Biochemist: The target is a bacterial putative zinc ribbon domain-containing protein: MDFCQSCGMPLENPGDHGTGSDGGIDNDYWCHCLVAGRFTEPDITMEEMIDKVVGYMENHADIPKGQARPMLVTFMPTLKRWKGEGYFPPTLKHKN

The starting binder is a nanobody, numbered sequentially: EVQLVESGGGLVQAGGSLRLSCVASGITSDIEFMAWYRQPPGNERDWVATIFDDRTLYADSVKGRFTVSRDNAKNTLYLQMNSLEPEDTATYYCWDYKRMIWGQGTLVTVSS

Backbone model:
């Protein structure tokens, strides 16, 4: 699957990919989500990410207001970051 | 240019079945992330089902009755709708997440 495992953005080109700790291309994350093996927003919650993507889709995807969220609430938990396989900062509170 | 064309809608009695098709023309890759939405008369579009990689996701109102599937050789997304109820009456749209485009819709009318 060529979608960012944090925000769901399509990863269509090599330049869309984030980078790992060794500076190499990461296969799972978007370049604005993962840099040098670290999340650019390490403290963001899944609910906050859903809010951001809903706003993006409503502004750019011609989806009626309120109609992106039901799909994203079902979709977002399936991504690696949010289903318990991704990065979680130590000691920070996290709702999932 | 990528276009989505839905078909298979029509009039059916409650308890019946229909199979909707959405043909994606101009796509050179497999169907990876597509969804069905529906717009009941006088209402907003509501999410129905999503296919994402090898997974399928459904709204609670259609679970167990509707099945989304794909045939990548035909660039076609399907929605099998069983045990139809009058509340399923709507225009059904397919949507491509990667390109953020809609089809034109196909009308389903379920009579009691």

How does it sit?

Structural biologist: Every structure and binding effect here is a computed prediction, not a measurement. The nanobody covers a largely hydrophobic patch formed by the target's helical Met57, Met71, Thr74 and Phe75 and its loop residues Phe3 and Ile63. All three CDRs take part, along with framework residues Tyr37, Arg45, Trp47 and Trp102.

Biochemist: Is Phe33Ile with Tyr97Leu worth pursuing?

Structural biologist: No, predicted binding is far worse. Phe33 in CDR1 lies against target Phe3, Met71 and Phe75. Tyr97 in CDR3 shares that patch and hydrogen-bonds to the target's Gly8 backbone. The mutant has no reliable placement, perhaps because smaller aliphatic side chains cannot replace both rings.

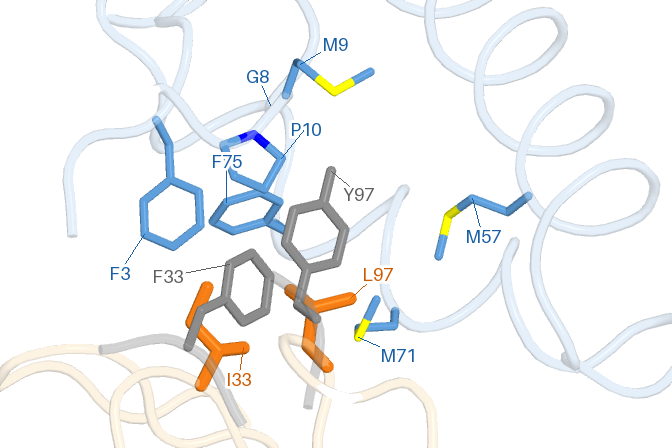
Phe33Ile and Tyr97Leu near target Phe3, Met71 and Phe75, with old side chains gray, new ones orange and target residues blue. These views use one predicted model apiece and draw its polar contacts as dashes; the description keeps to bonds found in a majority of the models.

Biochemist: Is Phe52Glu with Tyr97Phe a gain or a loss?

Structural biologist: Seemingly a large loss, with no dependable model of the complex. Phe52 in CDR2 meets target Phe3 and Phe75, unlikely partners for a carboxylate, while Phe97 lacks tyrosine's hydroxyl. Either could be responsible.

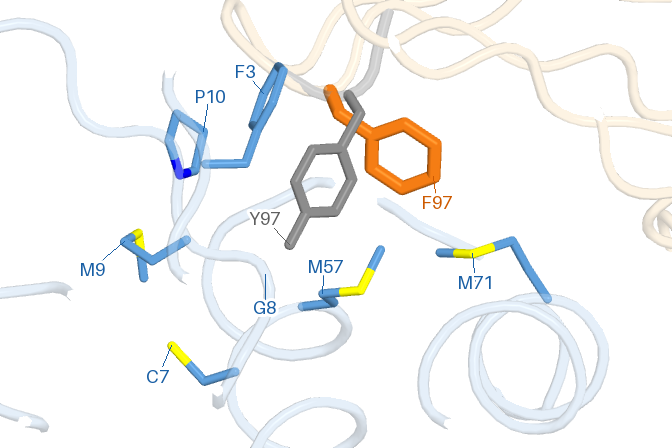
Tyr97Phe near target Phe3, Gly8 and Met57.

Biochemist: Judge Leu57Gly with Trp95Tyr: does binding drop?

Structural biologist: No, it is predicted to climb. In CDR2, Gly57 gives up leucine's contact with target Phe75 and only grazes Thr74. In CDR3, Tyr95 keeps tryptophan's target partners, Met57, Ile63 and Met71, and adds Ala61. The smaller ring may fit better, though neither replacement is isolated. This becomes the working design.

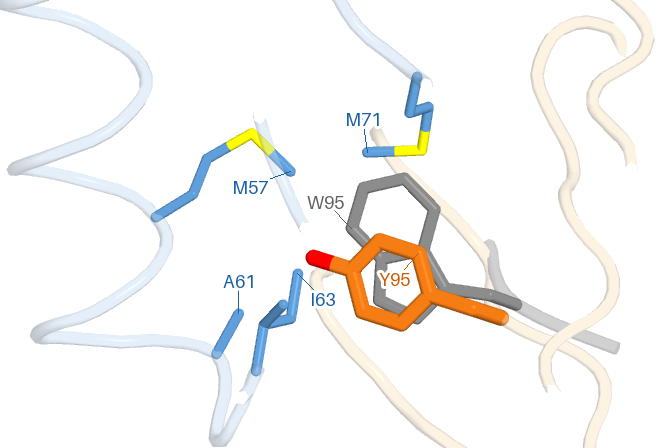
Trp95Tyr among target Met57, Ala61, Ile63 and Met71.

Biochemist: Is Phe33Trp with Tyr95Trp worth taking further?

Structural biologist: No, it is expected to bind worse. Trp33 trades target Phe75 for Leu72, while Trp95 touches the same residues as tyrosine. Two bulkier rings may crowd target Met71.

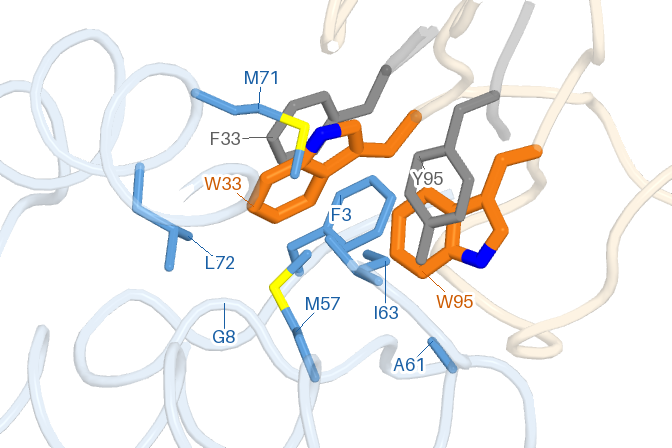
Phe33Trp and Tyr95Trp near target Met57, Met71 and Leu72.

Biochemist: Gain or loss for Asp30Asn with Phe33Val?

Structural biologist: A predicted loss. Position 30 in CDR1 makes no lasting contact either way. Val33 no longer reaches target Met71, and binder Phe52 loses target Phe3, suggesting that valine leaves the patch underfilled.

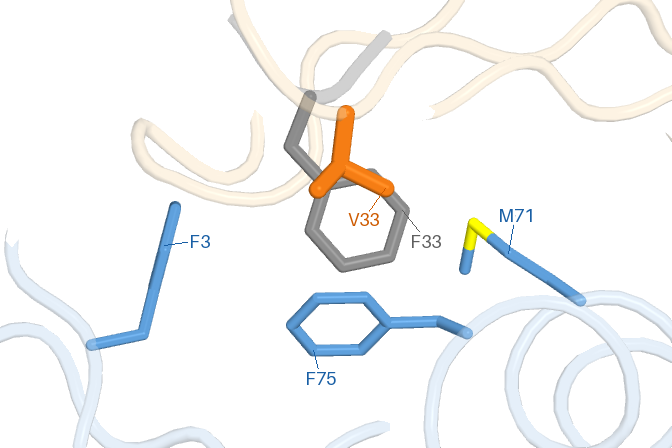
Phe33Val near target Phe3, Met71 and Phe75.

Biochemist: Does binding drop with Asp30Pro and Tyr95Asp?

Structural biologist: Yes, steeply in the prediction, and no trustworthy pose emerges. Asp95 would put a charge where the ring met target Met57, Ile63 and Met71. Proline might also distort CDR1.

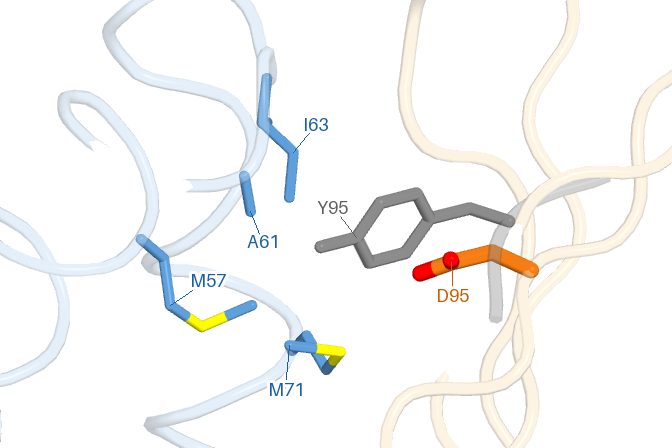
Tyr95Asp near target Met57, Ile63 and Met71.

Biochemist: Does Phe52Asp with Tyr97Gln merit pursuit?

Structural biologist: No, computed binding is much worse, and the placement is uncertain. Both rings rest against target Phe3 and Phe75 in the working design, and polar substitutes probably cover those aromatics poorly.

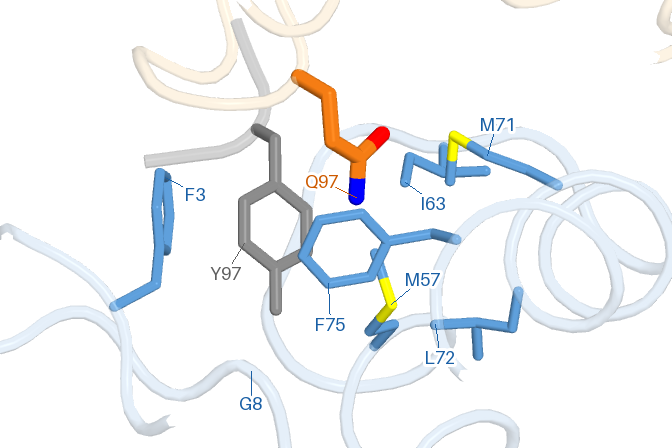
Tyr97Gln near target Phe3, Gly8 and Phe75.

Biochemist: And Phe52Arg with Tyr97Lys, gain or loss?

Structural biologist: A heavy predicted loss, again without a credible pose. These side chains are long, but presumably bring charges that are costly to bury against target Phe3 and Phe75.

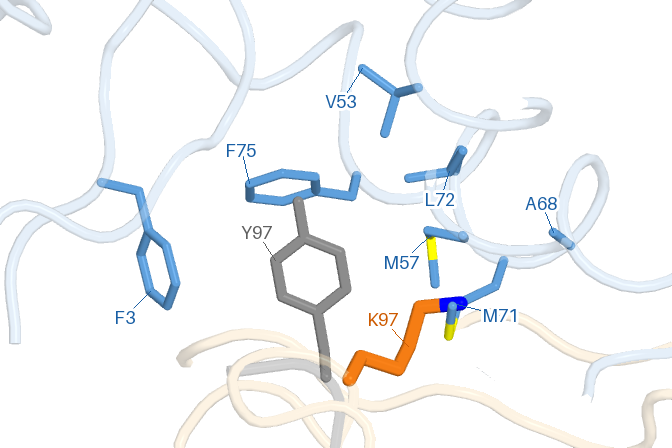
Tyr97Lys, laid onto the working design's pose, near target Phe3, Met57 and Phe75.

Biochemist: Judge Tyr95Leu with Met100Leu: does binding fall?

Structural biologist: Yes, the modelled binding falls. Leu95 retains only target Ile63. Met100 in CDR3 spans target Tyr56, Met57, His60 and Ala61, whereas Leu100 keeps only Ala61. Binder Tyr97 gains target Met71 but loses Phe3 and its Gly8 hydrogen bond. Hydrophobicity seems insufficient without reach.

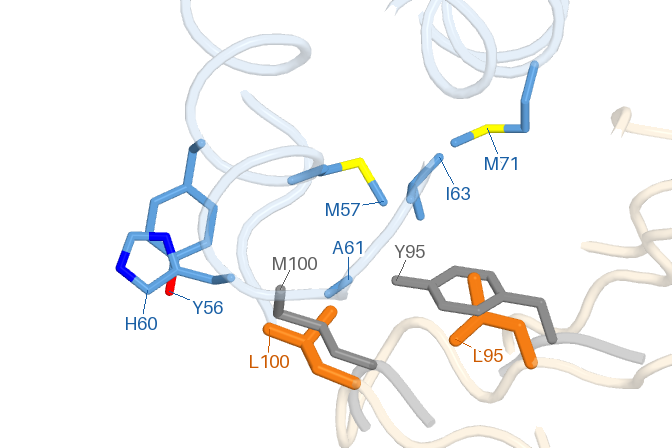
Tyr95Leu and Met100Leu near target Tyr56, Met57, Ala61 and Ile63.

Biochemist: Is Glu32Gln with Phe33His worth pursuing?

Structural biologist: No, it is predicted to bind worse. Glu32 in CDR1 brushes target Met1 and Phe3, while Gln32 makes no steady contact. His33 keeps target Phe3 but loses Met71 and Phe75, so its ring may be too polar here.

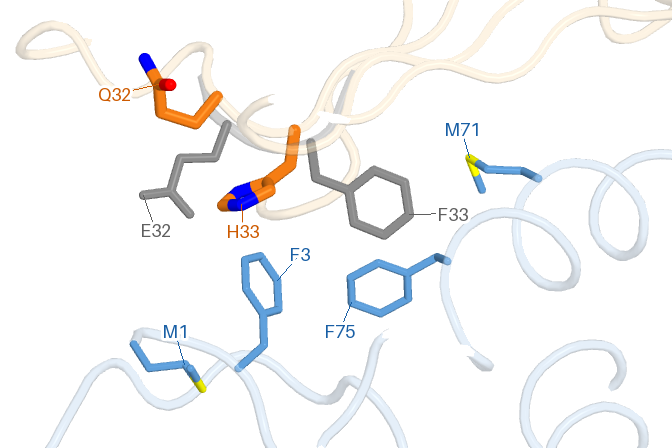
Glu32Gln and Phe33His near target Met1, Phe3, Met71 and Phe75.

Biochemist: Which way does Thr50Arg with Tyr95Asp go?

Structural biologist: Toward a large predicted loss, with no convincing complex. Thr50 in CDR2 sits against target Met71 and Thr74, where arginine may not fit. Both mutants carrying Asp95 fare this badly, which casts suspicion on that charge.

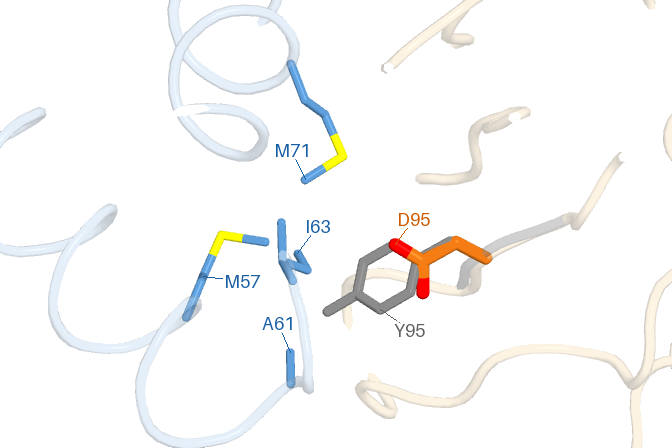
Tyr95Asp, laid onto the working design's pose, near target Met57, Ile63 and Met71.

Biochemist: Does binding drop with Phe33Arg and Phe52Trp?

Structural biologist: Yes, the expected drop is severe, and the pose is unresolved. The two phenylalanines share target Phe3 and Phe75. Adding charge at one position and bulk at the other plausibly disrupts that cluster.

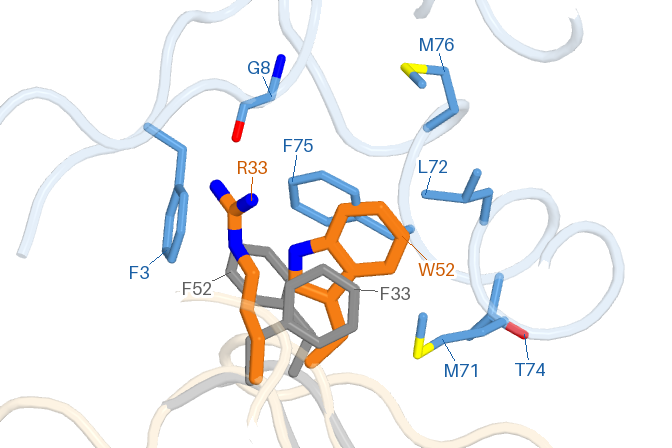
Phe33Arg and Phe52Trp, laid onto the working design's pose, near target Phe3, Met71 and Phe75.

Biochemist: Is Phe33Trp with Tyr97Phe worth following up?

Structural biologist: No, predicted binding is far worse. The nanobody shifts, and Trp33 leaves target Met71 and Phe75 for Pro10, keeping Phe3. Phe97 loses target Phe3, Phe75 and the Gly8 hydrogen bond. Binder Tyr95 gains a hydrogen bond to the target's Ala61 backbone, apparently too little compensation.

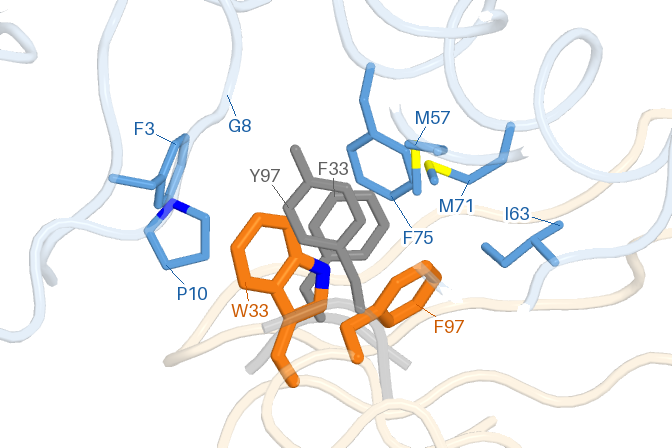
Phe33Trp and Tyr97Phe near target Phe3, Gly8, Pro10 and Met71.

Biochemist: Is Phe33His with Arg55Ile a gain or a loss?

Structural biologist: Seemingly a loss. Ile55 in CDR2 keeps arginine's contact with target Thr78 and removes a positive charge near target Lys83. But His33 again loses target Met71 and Phe75, making it the likelier culprit.

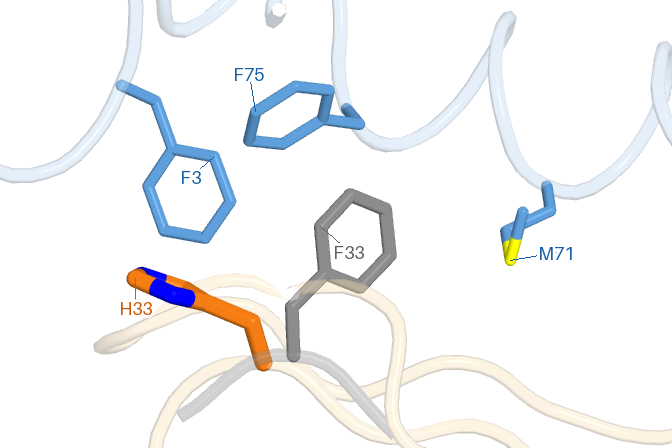
Phe33His near target Phe3, Met71 and Phe75.

Biochemist: Judge Glu32Lys with Phe33Leu: does binding drop?

Structural biologist: No, the computed binding climbs. Lys32 forms a salt bridge with target Asp2, which glutamate would repel. Leu33 touches only target Phe75, while binder Tyr97 picks up Met71. The charge pairing is a plausible cause, but leucine's share is unknown. Both replacements enter the working design.

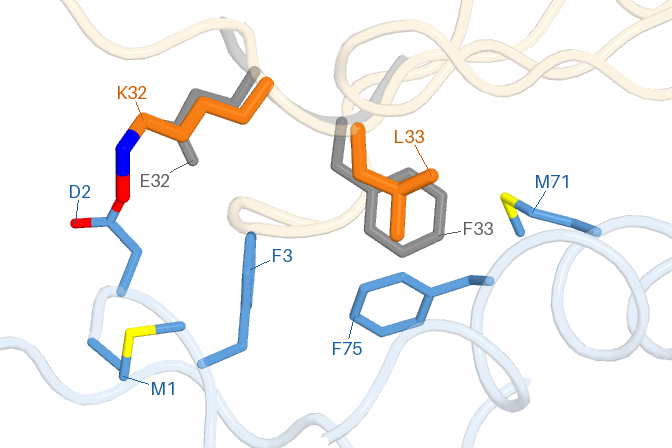
Glu32Lys and Phe33Leu near target Asp2, Phe3 and Phe75.

Biochemist: Is Tyr95Trp with Tyr97His worth pursuing?

Structural biologist: No, it is expected to bind far worse. Trp95 keeps tyrosine's partners and adds target Ala61. His97 preserves the Gly8 hydrogen bond but loses target Phe75, and binder Lys98 loses target Pro10. These modest changes hardly explain so large a fall.

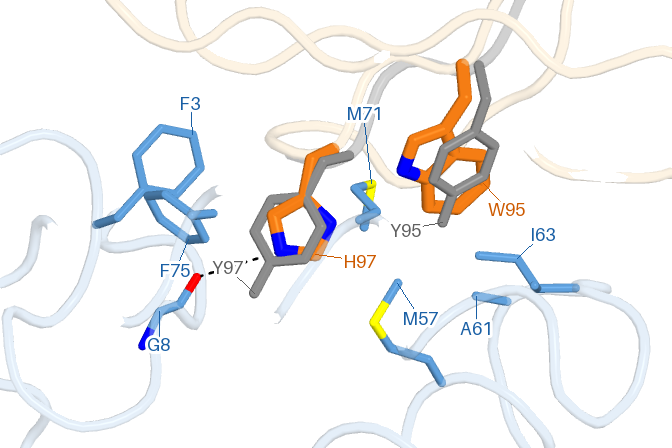
Tyr95Trp and Tyr97His near target Gly8, Met57, Ala61 and Phe75.

Biochemist: Gain or loss for Asp53Arg with Thr56Ile?

Structural biologist: A predicted gain, so both join the working design. In CDR2, position 53 has no persistent target contact before or after, and position 56 just skims target Thr74 either way. The contacts do not explain the improvement.

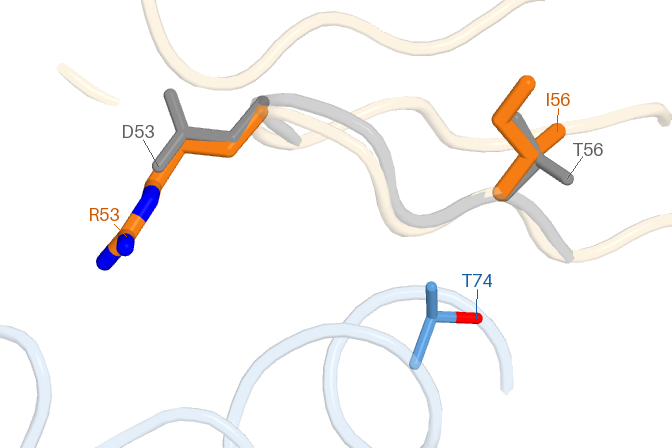
Asp53Arg and Thr56Ile with target Thr74.

Biochemist: Does binding drop with Leu33Phe and Ala35Leu?

Structural biologist: Yes, sharply in the prediction. Phe33 regains target Phe3 and Met71, and Leu35 in CDR1 presses on Met71, which alanine only grazed. Yet binder Thr50 loses target Thr74, Arg55 loses its hydrogen bond to that residue's backbone, and Tyr95 loses target Met57. The added bulk may wedge the surfaces apart.

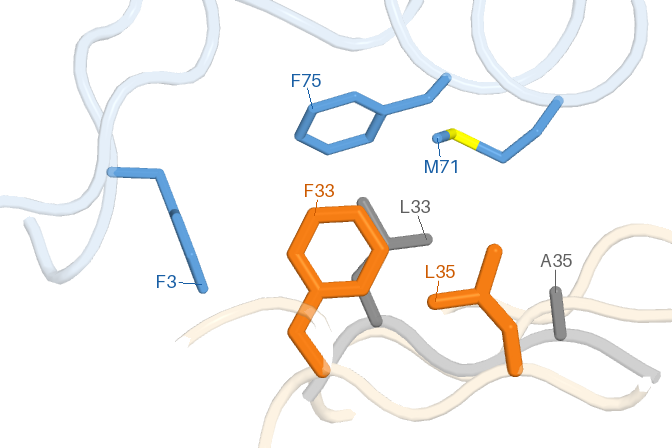
Leu33Phe and Ala35Leu near target Phe3, Met71 and Phe75.

Biochemist: Which design comes out best overall?

Structural biologist: The one carrying Glu32Lys, Phe33Leu, Asp53Arg, Thr56Ile, Leu57Gly and Trp95Tyr. It has a confidently modelled interface and is predicted to bind far better than the start.

Its sequence is: EVQLVESGGGLVQAGGSLRLSCVASGITSDIKLMAWYRQPPGNERDWVATIFRDRIGYADSVKGRFTVSRDNAKNTLYLQMNSLEPEDTATYYCYDYKRMIWGQGTLVTVSS

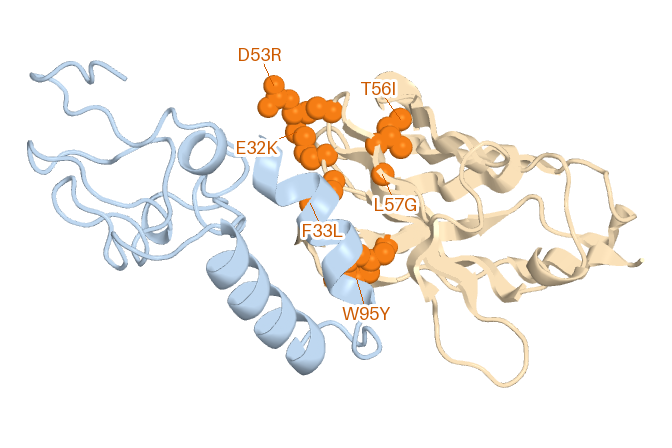
The whole final complex, with the target pale blue, the binder pale orange and side chains that differ from the start as orange spheres.

Biochemist: So what does this target want from a binder?

Structural biologist: The predictions favor aromatic rings on its hydrophobic patch: binder Tyr95 against target Met57, Ile63 and Met71, Phe52 against Phe3 and Phe75, and Tyr97 bridging both groups while hydrogen-bonding to the Gly8 backbone. Position 33 suits leucine or phenylalanine, and position 100 seems to benefit from methionine's reach. At the edge, they favor Lys32 opposite target Asp2. The binder's Tyr37, Trp47 and Trp102 add hydrogen bonds around target Gln67, Ala61 and Asp62, though these framework positions are never varied.

They disfavor charges at binder positions 33, 50, 52, 95 and 97, histidine or tryptophan at 33, and extra bulk around target Met71. Every mutant that replaces Tyr97 is predicted to bind far worse. Because all replacements come in pairs, these preferences remain inferences about the individual positions.